The target is a TetR family transcriptional regulator from Pseudomonas.

Target sequence: MAFDRTQQLEQALLAVIAAATKMGVSSDALCAEAVGGLMADRNWQWSLSEHKHGAADEIEEALTKYLLAGVAKSPPTYRESPLL

Starting antibody Fv, with each chain numbered sequentially: VH: QVQLQESGAEVMKPGASVKISCKATGYIFRLHPMEWVKQRPGHGLEWIGEISLLTSYRYYNEKFKGKATFTADTSSNTAYMQLSSLTSEDSAVYYCARKDKLVDYWGQGTTLTVSS VL: DIELTQSPATLSVTPGDSVSLSCRASQSISDKLHWYQQKSHESPRLLIKYASTLESGIPSRFSGSGSGTDFTLSINSVETEDFGMYFCQQSSGRPFTFGGGTKLEIK

Every structure here is a computed model, and each effect on binding is inferred from how the modelled interface scores rather than measured.

What happens with aspartate in place of heavy-chain Arg30 and tyrosine in place of heavy-chain Thr55? Arg30 forms a salt bridge with the target's Asp28, and Thr55 rests against its Ala32 and Val35. This variant is far inferior by the score, so the starting design remains the parent. No reliable binding pose emerges. Aspartate would likely repel Asp28, and tyrosine may be too bulky for its site, but the two effects cannot be separated.

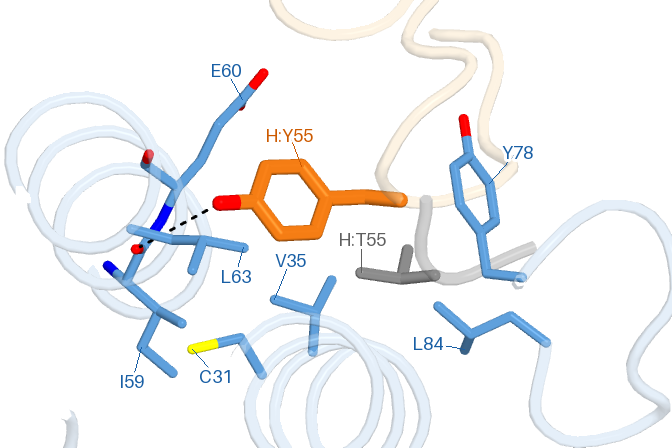
Tyrosine in place of heavy-chain Thr55 near target Cys31, Val35 and Glu60, with the old side chain gray, the new one orange and target residues blue. Dashes in these pictures mark polar contacts in a single prediction; the text counts only contacts that most of the models share.

How does the parent respond to leucine in place of heavy-chain Ile28 and threonine in place of heavy-chain Pro33? Ile28 has no consistent contact, while Pro33 lies against the target's Glu60. The variant is expected to be a much weaker binder and is dropped. Its position on the target is uncertain. Proline restricts the backbone, so removing it may loosen CDR-H1, though the leucine could also contribute.

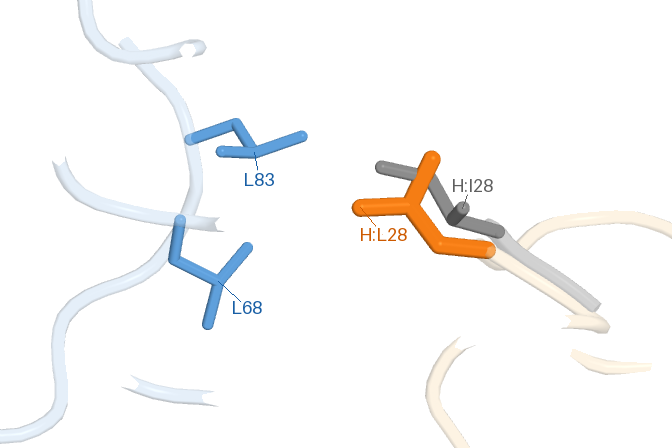
Leucine in place of heavy-chain Ile28, overlaid on the parent's pose near target Leu68 and Leu83.

What about isoleucine in place of heavy-chain Val103 and arginine in place of light-chain Ser92? Neither original residue touches the target consistently. The variant is superior by the score and becomes the parent. The new side chains make no lasting contact either, so direct interactions do not explain the gain.

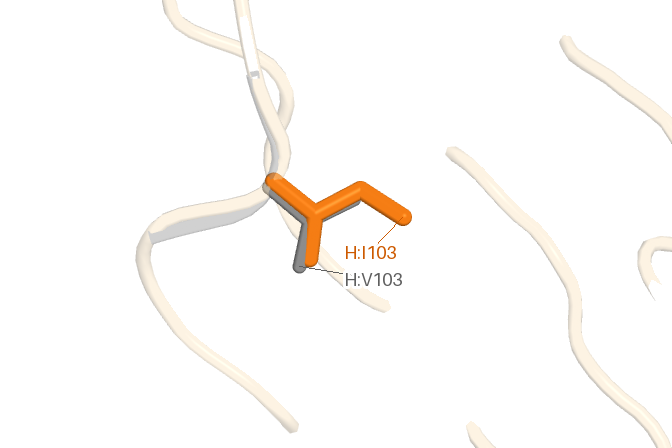
Isoleucine in place of heavy-chain Val103, with the old binder overlaid on the new pose and no target residue close enough to draw.

What does asparagine in place of light-chain Gly93 do? The glycine, in CDR-L3, has no regular partner on the target. This variant is expected to be a stronger binder, and the mutation is carried forward. Asn93 settles against the target's His53 and the pose shifts. Heavy-chain Tyr57 and Tyr59 gain contacts with target Gly36 and Val35, while several others lapse and heavy-chain Glu50 comes close to the like-charged target Asp57. Giving His53 a side chain to lean on plausibly helps, as may the rearrangement.

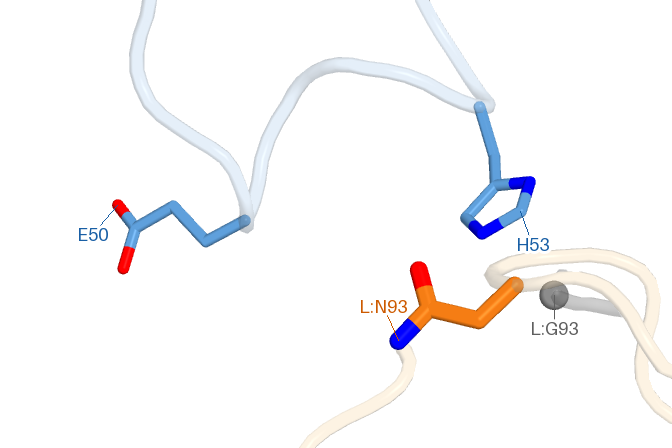
Asparagine in place of light-chain Gly93, beside target Glu50 and His53.

How does the design fare with isoleucine in place of heavy-chain Thr55 and serine in place of light-chain Arg92? In this parent, Thr55 touches the target's Cys31 and Ala32, and Arg92 now hydrogen bonds to the backbone of the target's Glu50. By the score the variant is inferior, and it is set aside. Ile55 adds contacts with target Val35 and Glu60, but Ser92 only grazes Gly54, and light-chain Arg94 loses its backbone hydrogen bond to His53. A looser hold by CDR-L3 may outweigh the extra packing.

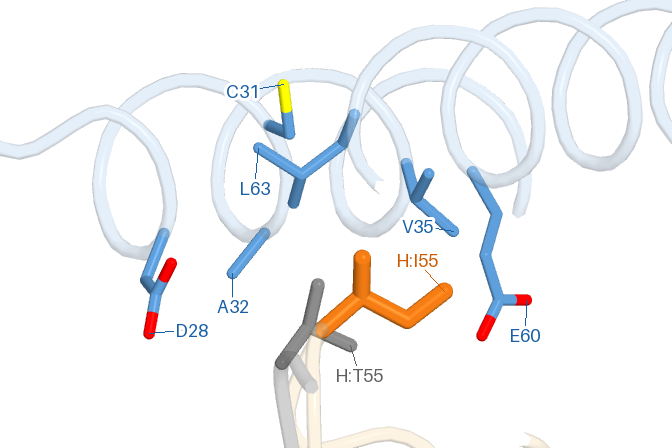
Isoleucine in place of heavy-chain Thr55, among target Cys31, Ala32, Val35 and Glu60.

What follows from histidine in place of heavy-chain Arg30 and proline in place of heavy-chain Lys101? Arg30 pairs with the target's Asp28, and Lys101 lies against its Glu61. A weaker binder is expected, so the parent stays. Pro101 still touches Glu61, but His30 finds no stable partner. Losing the salt bridge is a likely cost, and the variant also gives up a positive charge beside Glu61.

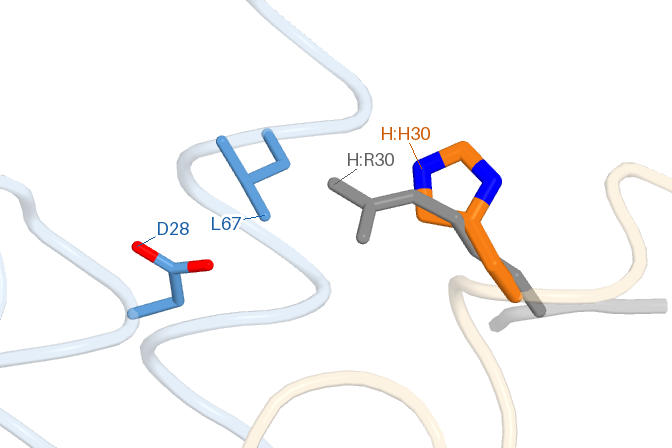
Histidine in place of heavy-chain Arg30, with target Asp28 and Leu67.

What if CDR-H2 carries tyrosine in place of heavy-chain Ser52 and methionine in place of heavy-chain Tyr57? Ser52 hydrogen bonds to the target's Glu60, and Tyr57 covers its Val35, Gly36 and Met39. The score marks this variant as far inferior, and neither mutation is kept. Tyr52 rests on Glu60 without the hydrogen bond, Met57 no longer reaches Met39, and heavy-chain Pro33 loses contact with Glu60. A large ring may crowd position 52, while methionine probably covers the target less well than the flat tyrosine.

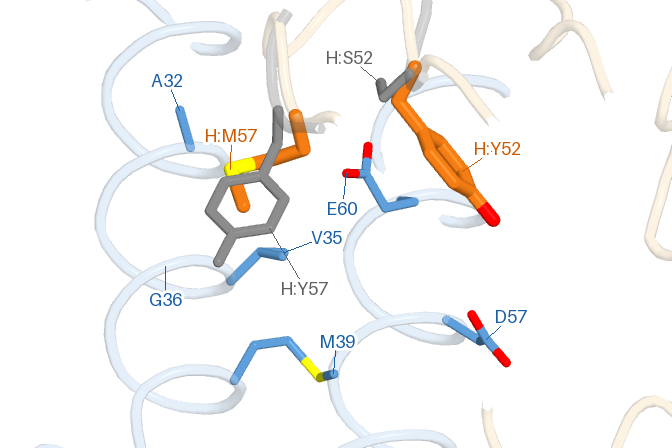
Tyrosine in place of heavy-chain Ser52 and methionine in place of heavy-chain Tyr57, near target Val35, Met39 and Glu60.

Now what about lysine in place of heavy-chain Leu54 and leucine in place of heavy-chain Thr55? Leu54 sits on the target's Leu63, Thr64 and Leu67, and Thr55 on its Cys31 and Ala32. The variant is expected to bind more strongly and takes over as parent.

Lys54 still lies along Leu63 and Thr64, adding a salt bridge to Glu60 and a hydrogen bond to Thr64. Leu55 meets Cys31, Val35 and Glu60. As the pose shifts, heavy-chain Leu31 gains contact with target Leu67 and a backbone hydrogen bond to Thr64, and heavy-chain Glu50 moves away from target Asp57. Heavy-chain Ser52 loses its hydrogen bond to Glu60. Lysine seems suited to this spot because its carbon chain packs while its charged tip reaches an acid, though the credit belongs to the pair.

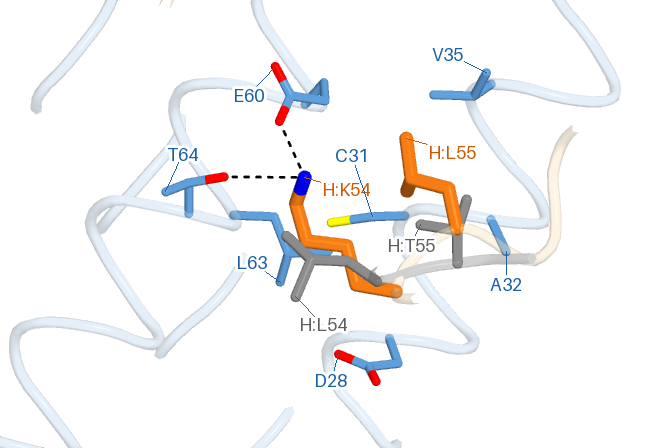
Lysine in place of heavy-chain Leu54 and leucine in place of heavy-chain Thr55, facing target Cys31, Val35, Glu60, Leu63 and Thr64.

What comes of leucine in place of heavy-chain Arg30 and glutamine in place of light-chain Arg92? These arginines engage the target's Asp28 and the backbone of its Glu50, respectively. The result is inferior by the score, leaving the parent unchanged. Leu30 only brushes target Thr77, and Gln92 makes marginal contact with His53 and Gly54. Two polar links to an acidic surface disappear, and either loss could account for the drop.

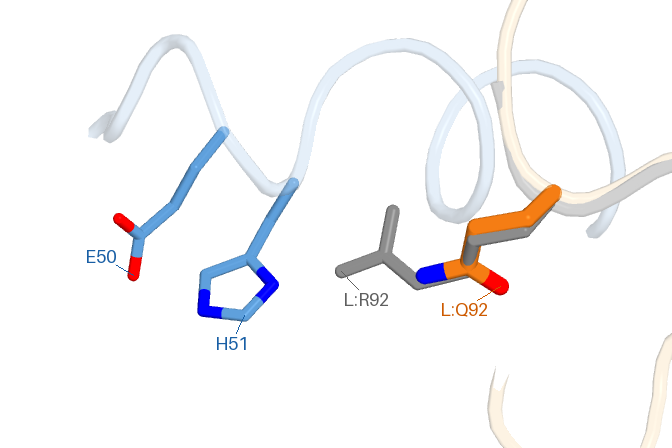
Glutamine in place of light-chain Arg92, near target Glu50 and His51.

How does threonine in place of light-chain Asn93 compare? The asparagine leans on the target's His53. The variant is about equal by the score, and the parent keeps Asn93. Threonine makes the same contact, and heavy-chain Tyr59 also reaches His53. The position appears to need some bulk more than it needs an amide.

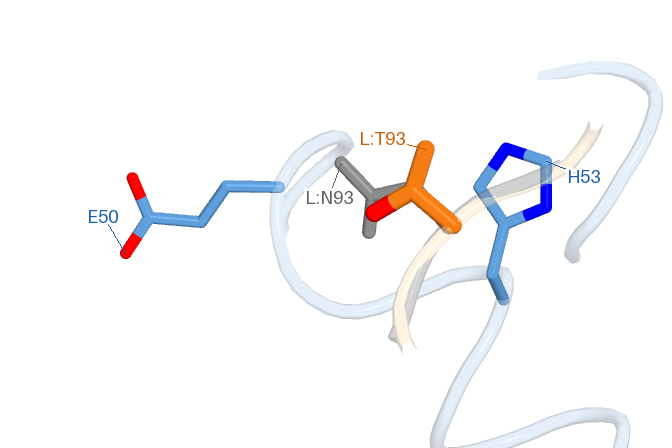
Threonine in place of light-chain Asn93, beside target Glu50 and His53.

What is the effect of tyrosine in place of light-chain Arg94 and proline in place of light-chain Phe96? Arg94 forms a salt bridge with the target's Asp57 and holds His53 through packing and a backbone hydrogen bond, while Phe96 only skims Asp57. The variant is expected to be a far weaker binder and is discarded. Tyr94 touches both target residues and hydrogen bonds to Asp57, but the salt bridge is gone. Pro96 has no consistent contact, and light-chain Arg92 and Asn93 lose their holds on target Glu50 and His53. The missing charge, a loop reshaped by proline, or both may be responsible.

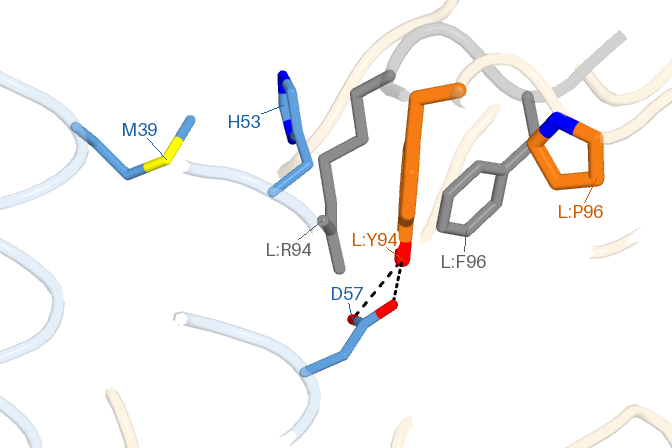
Tyrosine in place of light-chain Arg94 and proline in place of light-chain Phe96, with target Met39, His53 and Asp57.

What happens with glutamine in place of heavy-chain Leu31 and serine in place of light-chain Arg94? Leu31 nestles against the target's Leu67 and Leu68, with a backbone hydrogen bond to Thr64, and Arg94 grips its His53 and Asp57. This variant is greatly inferior by the score and goes no further. The model cannot place it with confidence. Polar glutamine is probably a poor partner for two leucines, and serine cannot form the salt bridge.

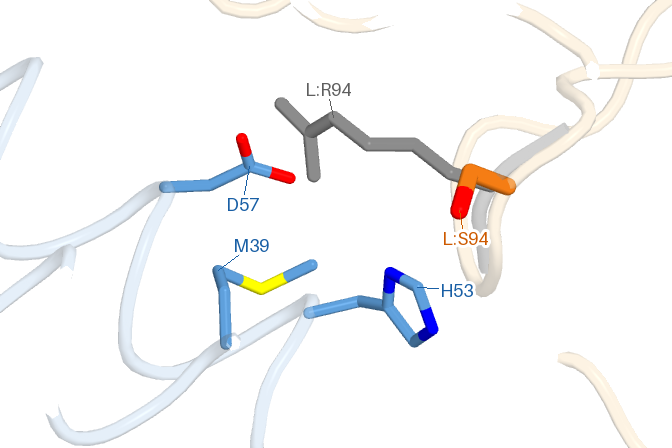
Serine in place of light-chain Arg94, overlaid on the parent's pose near target Met39, His53 and Asp57.

And with glycine in place of heavy-chain Leu31 and serine in place of light-chain Asn93? Leu31 covers the target's Leu67 and Leu68, and Asn93 touches its His53. Much weaker binding is expected, and the parent stands. Again there is no dependable pose. Since position 93 tolerates threonine, suspicion falls mainly on the loss of the leucine's hydrophobic side chain, although serine is not tested alone.

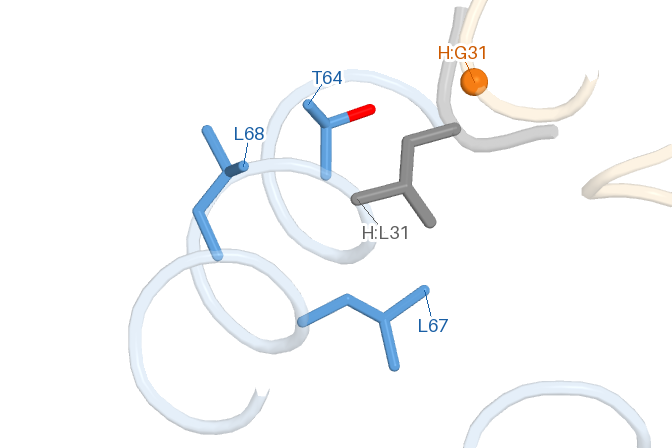
Glycine in place of heavy-chain Leu31, opposite target Thr64, Leu67 and Leu68.

What do arginine in place of heavy-chain Lys101 and methionine in place of light-chain Asn93 do? The original residues rest on the target's Glu61 and His53, respectively. Predicted binding is essentially unchanged, so neither mutation is adopted. Arg101 forms salt bridges with target Glu10 and Glu61, and Met93 keeps the His53 contact. The new bridges may be worth little if they are exposed to water, but the contacts alone do not explain the tie.

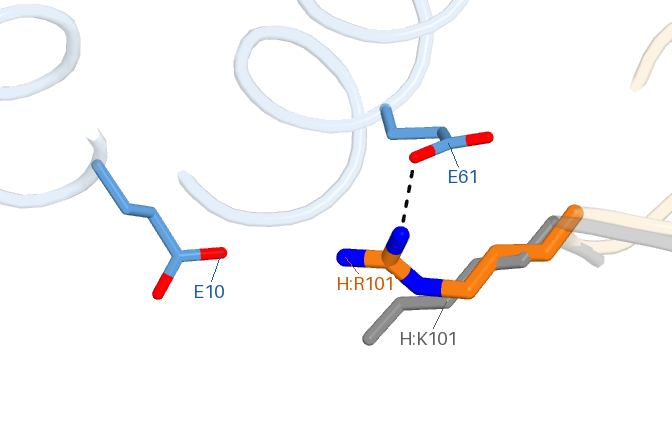
Arginine in place of heavy-chain Lys101, with target Glu10 and Glu61.

How about serine in place of heavy-chain Gly26 and glycine in place of light-chain Phe96? Gly26 has no steady contact, and Phe96 just reaches the target's Asp57. The score puts the variant roughly level with the parent, which is retained. Ser26 grazes target Leu84, and Gly96 makes no lasting contact. The phenylalanine ring seems dispensable, suggesting that the earlier drop with Tyr94 and Pro96 comes from losing arginine or introducing proline.

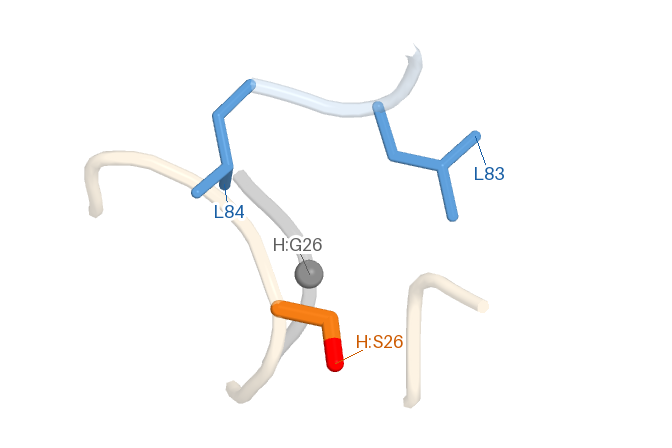
Serine in place of heavy-chain Gly26, near target Leu83 and Leu84.

The best design overall is therefore this parent, with heavy-chain Lys54, Leu55 and Ile103 and light-chain Arg92 and Asn93. It is far superior to the start by the score, and its interface is predicted with confidence.

Final sequence: VH: QVQLQESGAEVMKPGASVKISCKATGYIFRLHPMEWVKQRPGHGLEWIGEISLKLSYRYYNEKFKGKATFTADTSSNTAYMQLSSLTSEDSAVYYCARKDKLIDYWGQGTTLTVSS VL: DIELTQSPATLSVTPGDSVSLSCRASQSISDKLHWYQQKSHESPRLLIKYASTLESGIPSRFSGSGSGTDFTLSINSVETEDFGMYFCQQSRNRPFTFGGGTKLEIK

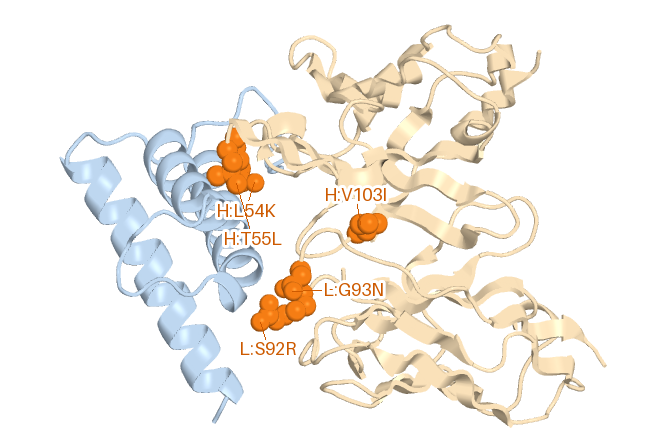
The final complex, with the target pale blue, the binder pale orange and side chains that differ from the start as orange spheres.

The predictions favor a binder that meets this helical target's acids with positive side chains. Heavy-chain Arg30 pairs with target Asp28, heavy-chain Lys54 with Glu60, and heavy-chain Lys99 and light-chain Arg94 with Asp57, while light-chain Arg92 bonds to the backbone of target Glu50. Hydrophobic patches call for matching side chains: heavy-chain Leu31 on target Leu67 and Leu68, heavy-chain Leu55 on Cys31 and Val35, and heavy-chain Tyr57 and Tyr59 around Met39. At light-chain 93, asparagine, threonine and methionine all appear to serve against target His53.

The models argue against giving up the arginines, making heavy-chain Leu31 polar or tiny, replacing heavy-chain Pro33, or putting bulky rings at heavy-chain 52 and 55. Those cautions all come from paired mutations, so the blame on any single residue remains an inference.